The target was an HMA domain-containing protein from Kriegella.

Target sequence: MVEVYRTNIRDERQADFLVKRLQEKYPTYKINFDLEDCDNILRVEGKELSAQTEHICGILEDFGFKAIILEDIPNEVSNGIE

Starting nanobody (numbered sequentially along the chain): QVQLQESGGGLVQAGGSLRLSCAASGTISDIYGIGWYRQAPGKQREWVAGIYEGDFLNYADFVKGRFTISRDNAKNTVFLQMNSLKPEDTAVYYCNRISSSTGGRLGPWGKGTQVTVSS

In silico complex, binder last:
């Protein structure tokens, strides 16, 4: 299961710091940022991920960053291809 | 177990300055960062600024340019220098830590320190 978040992370150093913090809480999750994307994407893969969405956002917010989950299935697929 | 103590608040006229202190006691070897937060009456607590592992500094947009966060590791103290204060900055200010001992999240809130800016 994969969830994708839009963030306000701007550079690799911030991303590396946050990956380490998230990986300590979720050692079995695959976690990475895509900073080449204009939305500064955080990608998280793991089990029961939907139960962790608020906690993952909260971790970033505690450090002063923002994360907004991107839904990519029902409505955006039905509205067309981008 | 780490305890944080806020101090340095007070009453100041608009345009004035205050320096807040966040003193840490106890074991701090696993702290990822210390942030400043504020809460005005009837409002939600909001993040103001933080200093994080690797000397990352981050500021909320509403305070950028007016506040400076710094750390004295020998005293286990983080400071928030607040310049060009506005009445909108009136709030109780809190510091809080994020560490592995708090599950990678904020720890318990202290009593805070009151900042009052008169026009």
């Amino acid at each position: 299961m994969v969830e994708v978040y839009r963030t306000n992370i701007r550079d690799e150093r911030q991303a590396d710091f946050l990956v380490k913090r998230l990986q300590e809480k979720y050692p079995t999750y695959k976690i990475n940022f895509d900073l080449e994307d204009c939305d500064n994407i955080l990608r998280v893969e793991g089990k029961e991920l939907s139960a962790q969405t608020e906690h993952i956002c909260g971790i970033l917010e505690d450090f002063g960053f923002k994360a907004i989950i991107l839904e990519d299935i029902p409505n955006e697929v039905s509205n067309g291809i981008e | 177990q780490v305890q944080l103590q806020e101090s340095g608040g007070g009453l100041v006229q608009a345009g004035g300055s205050l320096r807040l202190s966040c003193a840490a006691s106890g074991t701090i070897s696993d702290i990822y960062g210390i942030g400043w937060y504020r809460q005005a009456p009837g409002k939600q607590r909001e993040w103001v600024a933080g200093i994080y592992e690797g000397d990352f500094l981050n500021y909320a947009d509403f305070v950028k340019g007016r506040f400076t966060i710094s750390r004295d590791n020998a005293k286990n103290t983080v400071f928030l220098q607040m310049n060009s204060l506005k009445p909108e900055d009136t709030a109780v200010y809190y510091c809080n830590r994020i560490s592995s001992s708090t599950g990678g999240r904020l720890g318990p809130w202290g009593k805070g320190t009151q900042v009052t800016v008169s026009s």

Everything said here about structures and binding comes from computational prediction, not measurement.

In round 1, R105V was a setback for predicted binding. Arg105, in the binder's CDR3, had lain against the target's His55, Gly58 and Ile59 and formed a salt bridge with its Asp62. Valine has neither that reach nor that charge, which probably explains the loss, although the variant could not be placed reliably.

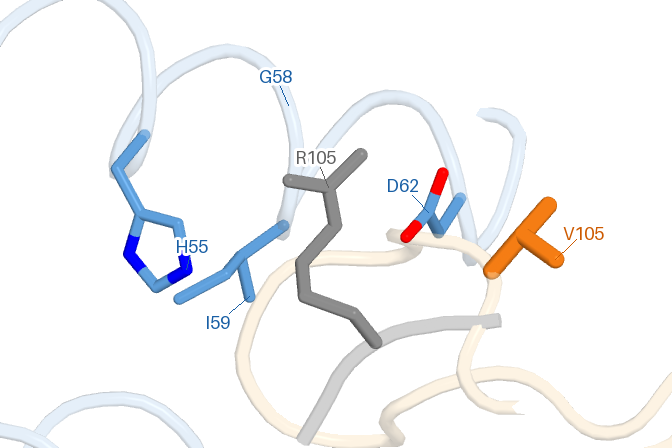
R105V laid onto the parent's pose near target His55, Ile59 and Asp62, with the old side chain gray, the new one orange and target residues blue. In every panel, a dashed line is a polar contact in that particular model; the text goes by what most predictions agree on, which may be fewer bonds.

In round 2, predicted affinity following Y52N turned out far lower. The CDR2 tyrosine had rested on the target's Phe17 and Phe63 and hydrogen-bonded to the Phe63 backbone. No trustworthy pose emerged for asparagine, but a small polar group would presumably cover those two rings poorly.

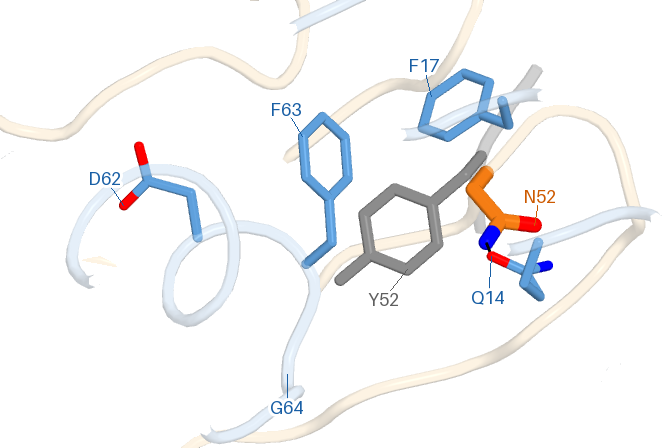
Y52N beside target Phe17 and Phe63.

With I98E in round 3, the binder was predicted to hold the target more loosely. Ile98 of CDR3 had sat against the target's Asp62 and Phe63. The new pose was uncertain, though a carboxylate between another acid and a hydrophobic ring is a likely mismatch.

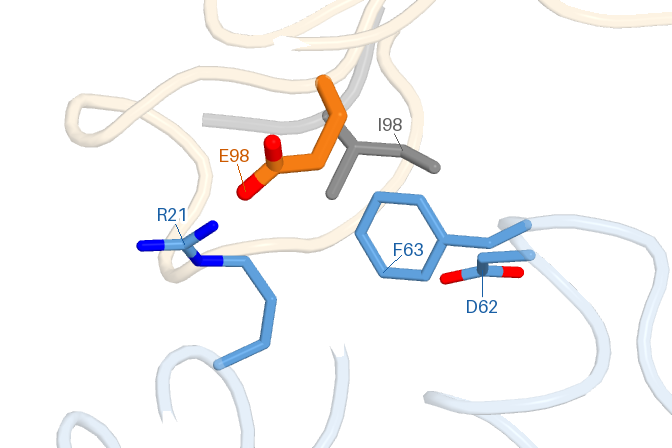
I98E with target Arg21, Asp62 and Phe63.

Introduced in round 4, N58H gave a greatly improved computed affinity and became the parent. Asn58 in CDR2 had only grazed the target's Phe63, Gly64 and Phe65. Histidine settled against Gly64 and Phe65 and hydrogen-bonded to the Gly64 backbone, while binder Asp61 gained a salt bridge to target Arg10. The larger ring seemed to close a gap beside this target loop, at least in this parent.

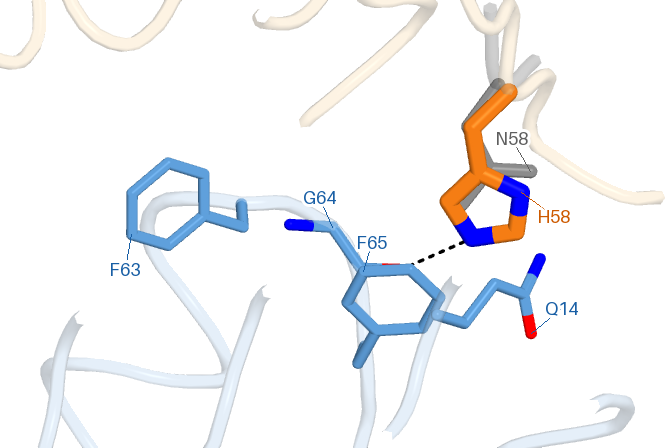
N58H next to target Phe63, Gly64 and Phe65.

Under Y32P + H58N + I98N in round 5, modelled affinity went down sharply. The changes removed the new histidine, the isoleucine beside target Asp62 and Phe63, and a CDR1 tyrosine that had touched target Arg21 and Phe63 and hydrogen-bonded to Glu24. The variant had no dependable pose, and the blame could not be divided among the three.

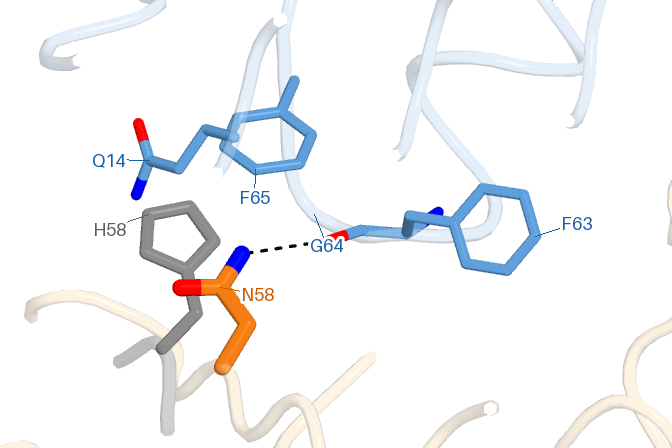
H58N near target Phe63, Gly64 and Phe65.

Round 6 tried G104R, and predicted affinity was much diminished versus the parent. Gly104 in CDR3 had only brushed the target's Ile59 and Phe63, so lost contacts did not explain this, and the arginine's placement was unreliable. The loop may have needed glycine's small size or backbone freedom.

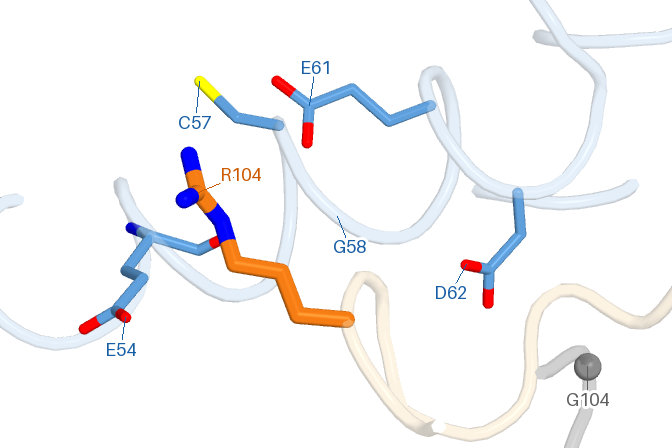
G104R laid onto the parent's pose, near target Glu54, Glu61 and Asp62.

In round 7, G33L + Y52F + H58N was an improvement for predicted binding and became the parent. In CDR1, Leu33 reached the target's Phe63, where glycine had made no lasting contact. Phe52 gave up the tyrosine's hydrogen bond but kept target Phe17 and Phe63 and added Phe65. The restored Asn58 now hydrogen-bonded to target Arg10 and leaned on Phe65. Elsewhere, binder Tyr32 picked up target Phe17, and Arg105 stopped packing against target Asp62. Better coverage of the target's phenylalanines is a plausible reason, but no single change could be credited.

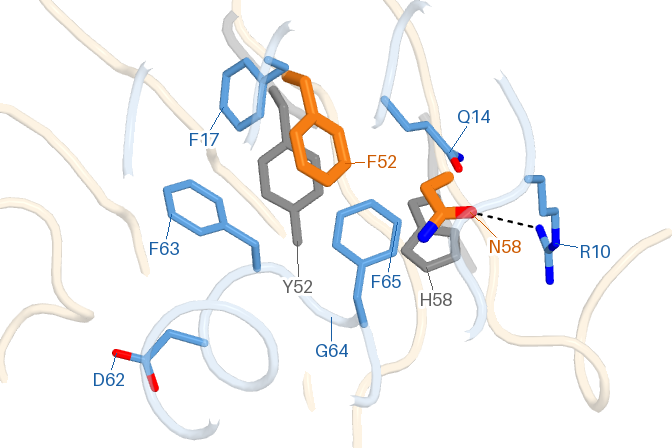
H58N and Y52F among target Arg10, Phe17, Phe63 and Phe65.

In round 8, computed affinity following N58H turned out far lower. Histidine made the same contacts with target Gly64 and Phe65 as in round 4, but at the cost of the asparagine's hydrogen bond to Arg10. The binder also moved, breaking its Asp61 bridge to target Arg10 and pulling its Tyr32 off Phe63 and its Phe56 off Phe17. The value of histidine here apparently depended on its neighbours.

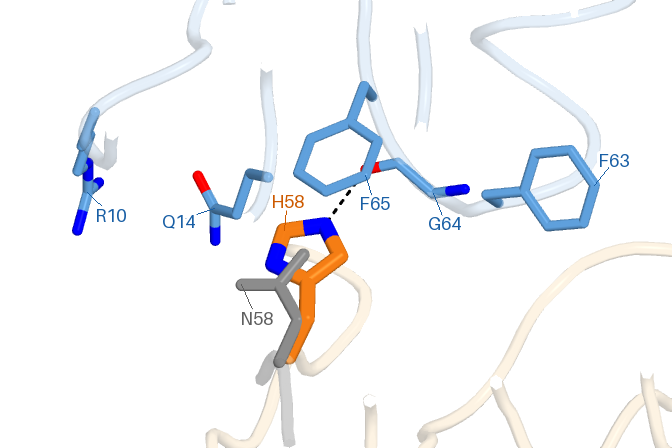
N58H with target Arg10, Gly64 and Phe65.

With F52L + Y59N + G104R in round 9, the binder was expected to bind far more loosely. Leu52 kept target Phe17 and made a backbone hydrogen bond to Arg13, but lost Phe63 and Phe65. Asn59 gave up the tyrosine's faint touch on target Arg10, and Arg104 landed near the like-charged target Lys25. The shifted pose also broke the salt bridge from binder Glu53 to target Arg21. Thinner aromatic packing and charge repulsion could both have contributed.

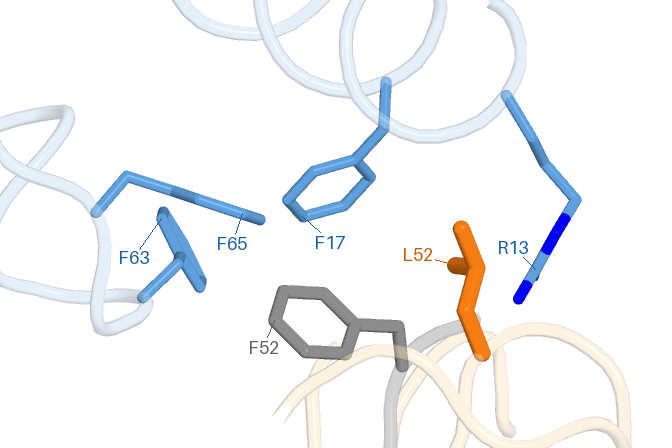
F52L with target Arg13, Phe17, Phe63 and Phe65.

Introduced in round 10, Y32D + I98V + G104R gave a badly compromised predicted affinity. Tyr32 had covered the target's Phe17, Arg21 and Phe63, and Ile98 its Asp62 and Phe63. No credible pose showed what replaced those contacts. G104R had already hurt on its own, so the other two changes could not be judged from this.

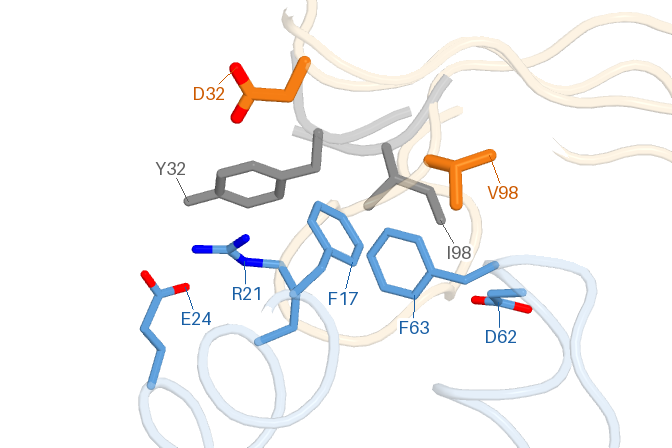
Y32D and I98V laid onto the parent's pose, with target Phe17, Arg21, Asp62 and Phe63.

Under Y32D + F56W + G104M in round 11, modelled affinity went down. In a shifted pose, Asp32 traded the tyrosine's packing for a salt bridge to target Lys20. Trp56 in CDR2 made a backbone hydrogen bond to target Arg13, where phenylalanine had lain on Arg13 and Phe17, and Met104 reached target Lys20, Arg21 and Glu24. These gains apparently did not make up for binder Phe52 leaving target Phe63 and Phe65, or Glu53 leaving target Arg21.

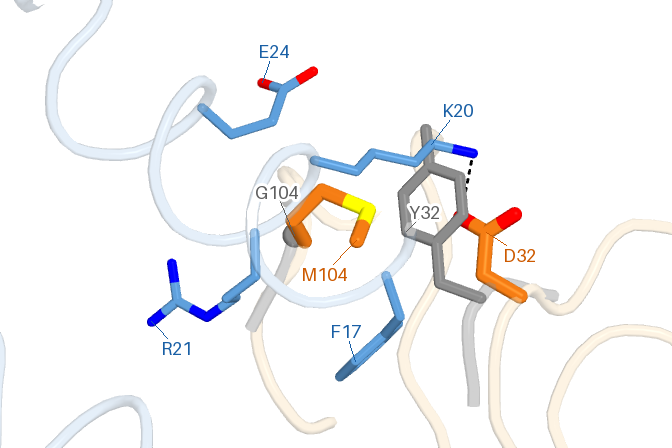
Y32D and G104M near target Lys20, Arg21 and Glu24, with the parent laid onto the new pose.

Round 12 brought E53I + G104A + L106F, which left predicted affinity far below the parent's. Isoleucine could not keep the CDR2 glutamate's salt bridge to target Arg21 and only skimmed Arg13. Ala104 made a backbone hydrogen bond to target Arg21, while Phe106 in CDR3 moved onto target Phe63, abandoning the leucine's packing and backbone hydrogen bond with Asp62. The binder shifted, possibly because two polar anchors went at once.

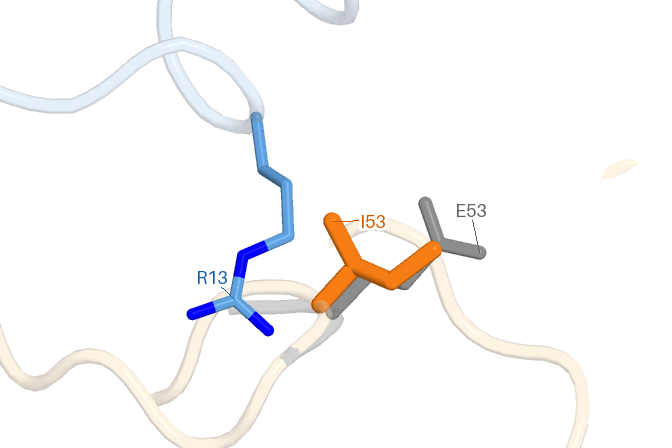
E53I near target Arg13, with the parent laid onto the new pose.

In round 13, G104Q was a major setback for predicted binding. The glycine had scarcely met target Phe63, and the variant could not be positioned with confidence. Since a neutral side chain hurt as arginine had, bulk or loop geometry looked a likelier cause than charge alone.

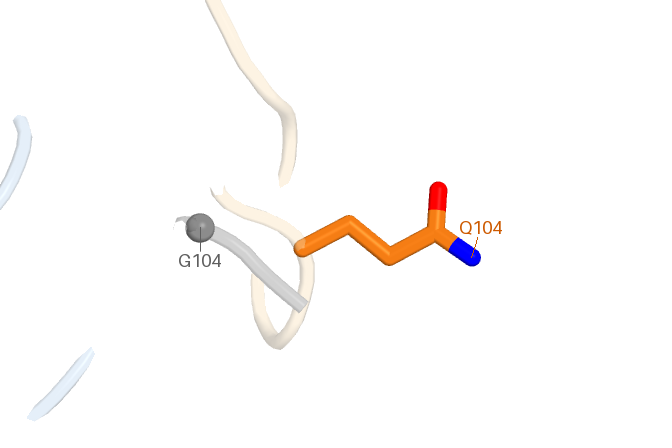
G104Q, with no target residue close enough to be drawn.

In round 14, computed affinity following F56I turned out far lower. Isoleucine kept target Arg13 and added Gln14 but lost Phe17. The binder also lost its Tyr32 contact with Phe63, its Glu53 bridge to Arg21 and its Asn58 bond to Arg10, with Asn58 turning to the target's Gly64 backbone instead. The damage may have come from these combined losses more than from the local one.

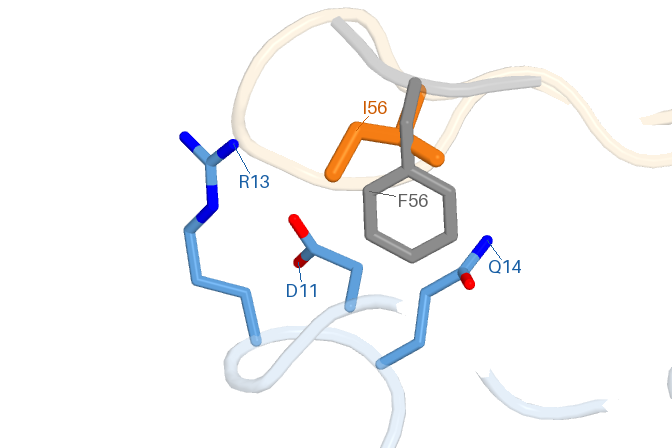
F56I near target Arg13 and Gln14, with the parent laid onto the new pose.

With Y32Q in round 15, the binder was predicted to bind more loosely. Glutamine found no stable partner, whereas tyrosine had covered target Phe17, Arg21 and Phe63. As the pose moved, binder Asn58 exchanged target Arg10 for the Phe63 and Gly64 backbone, and Arg105 let go of target His55 and Ile59. Nothing in this parent seemed to replace the missing ring.

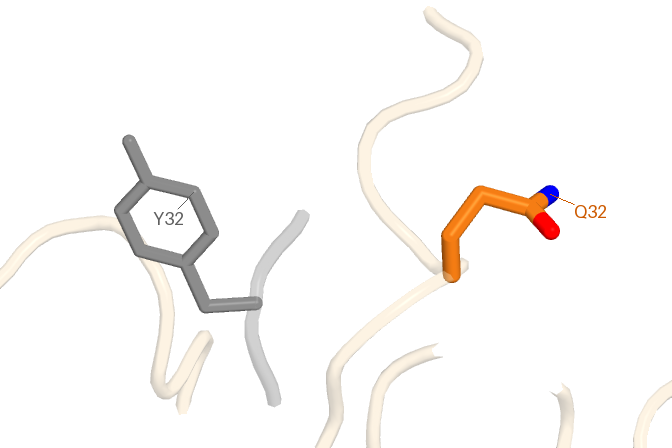
Y32Q, with the parent laid onto the new pose and no target residue close enough to be drawn.

Introduced in round 16, F56S gave a roughly conserved predicted affinity, and the parent stayed. Serine left target Arg13 and Phe17 but hydrogen-bonded to Gln14, as did the backbone of binder Leu57. In the new pose, binder Leu33 reached target Phe17, while Tyr32 and Phe52 came off target Phe63. Gains and losses appeared to cancel, so an aromatic residue at 56 was not essential.

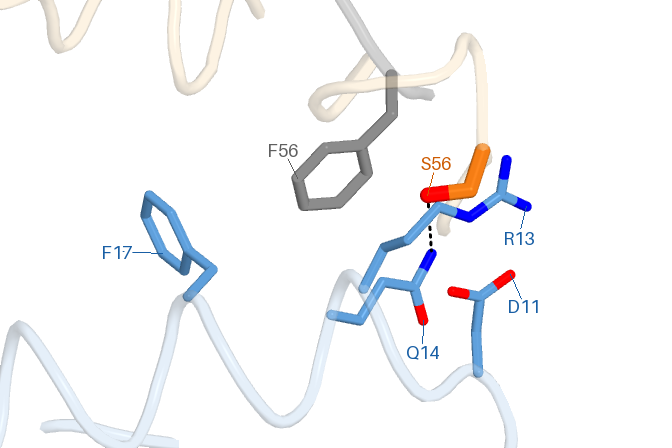
F56S with target Arg13, Gln14 and Phe17.

Under Y32Q + L33D + F56I in round 17, modelled affinity went up, and this became the parent. The binder settled differently, with Gln32 hydrogen-bonded to target Arg21 and Asp33 forming a salt bridge to the same arginine while touching Phe17 and Phe63. Ile56 now covered target Arg13, Gln14 and Phe17. Binder Glu53 added a bridge to target Lys20, Leu57 a backbone bond to target Gln14, and Asn58 a bond to the target's Phe63 backbone in place of Arg10. Phe52 lost target Phe65, and Arg105 lost target His55.

Both Y32Q and F56I had hurt alone in the same parent. Asp33 may have favoured a pose that suited them, but it was never tried alone, so the gain belonged to the combination.

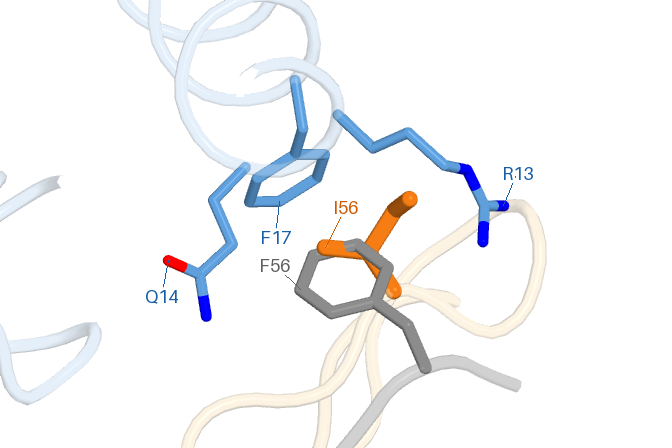
F56I against target Arg13, Gln14 and Phe17.

Round 18 tried L106F, and predicted affinity was diminished versus the parent. Both side chains rested on target Asp62, and the variant even gained contacts, including binder Phe52 on target Phe65 and a salt bridge from Arg105 to target Asp62. The contacts did not explain this result.

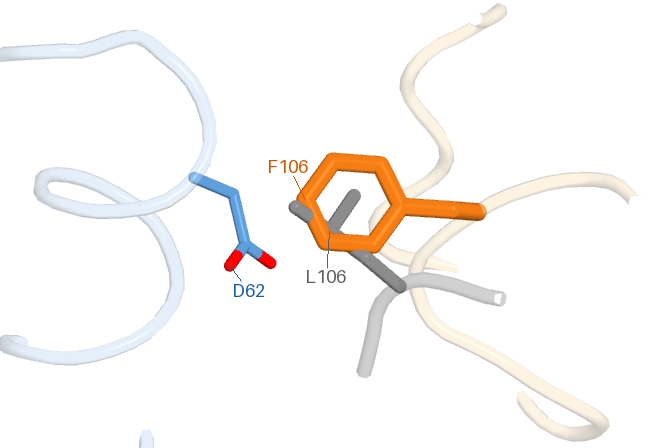
L106F beside target Asp62.

In round 19, I98F was a large setback for predicted binding. Phenylalanine kept target Asp62 and Phe63 and added Arg21, and binder Arg105 gained a bridge to Asp62. Again, extra contacts did not mean a better design. The ring may have been too bulky for a site that isoleucine already filled.

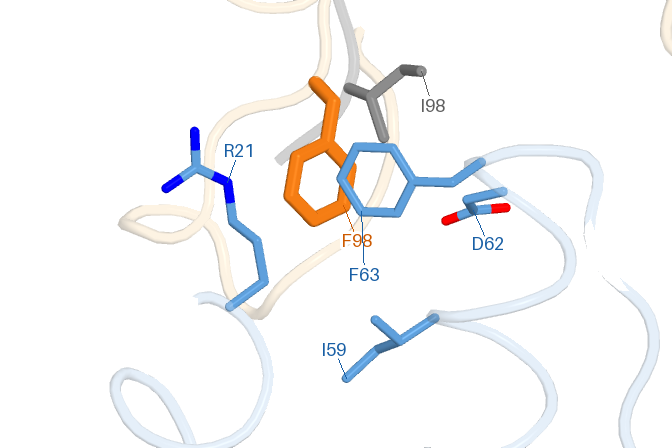
I98F with target Arg21, Ile59, Asp62 and Phe63.

The best design overall was the one from round 17, predicted to bind far better than the start and with a confidently modelled interface. It carried Y32Q + G33D + Y52F + F56I, with position 58 back at its original asparagine.

Final sequence: QVQLQESGGGLVQAGGSLRLSCAASGTISDIQDIGWYRQAPGKQREWVAGIFEGDILNYADFVKGRFTISRDNAKNTVFLQMNSLKPEDTAVYYCNRISSSTGGRLGPWGKGTQVTVSS

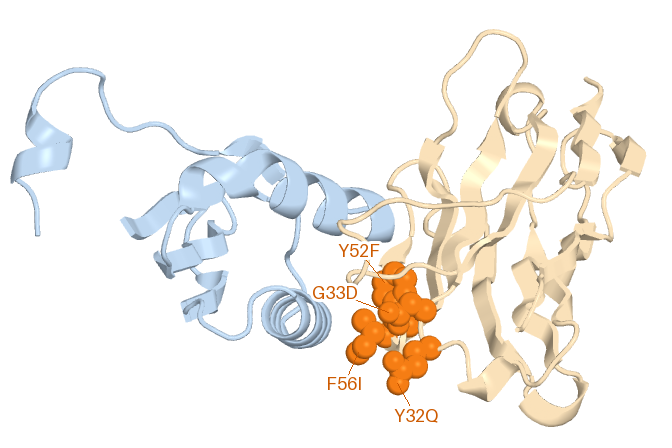
The final complex, with the target pale blue, the binder pale orange and the side chains that differ from the start as orange spheres.

Taken together, the predictions favoured a binder that covered the target's Phe17 and Phe63 and met the charged residues around them. That meant an aromatic ring at binder position 52 and isoleucine at 98, where both an acid and a larger ring did worse. Framework Trp47 added packing on target Phe63 and Gly64. Toward the target's Lys20 and Arg21, they favoured the polar and acidic set of Gln32, Asp33 and Glu53, accompanied by Ile56 over target Arg13, Gln14 and Phe17. Target Asp62 was held by binder Tyr37, Arg105 and Leu106, and the following stretch from Phe63 to Phe65 by binder Asn58.

The predictions argued against a long side chain in place of binder Gly104, a small polar residue at 52, valine at 105 and phenylalanine at 106. Binder positions 32, 56 and 58 were best chosen together with their neighbours, since the same change could belong to a better design in one setting and a worse one in another.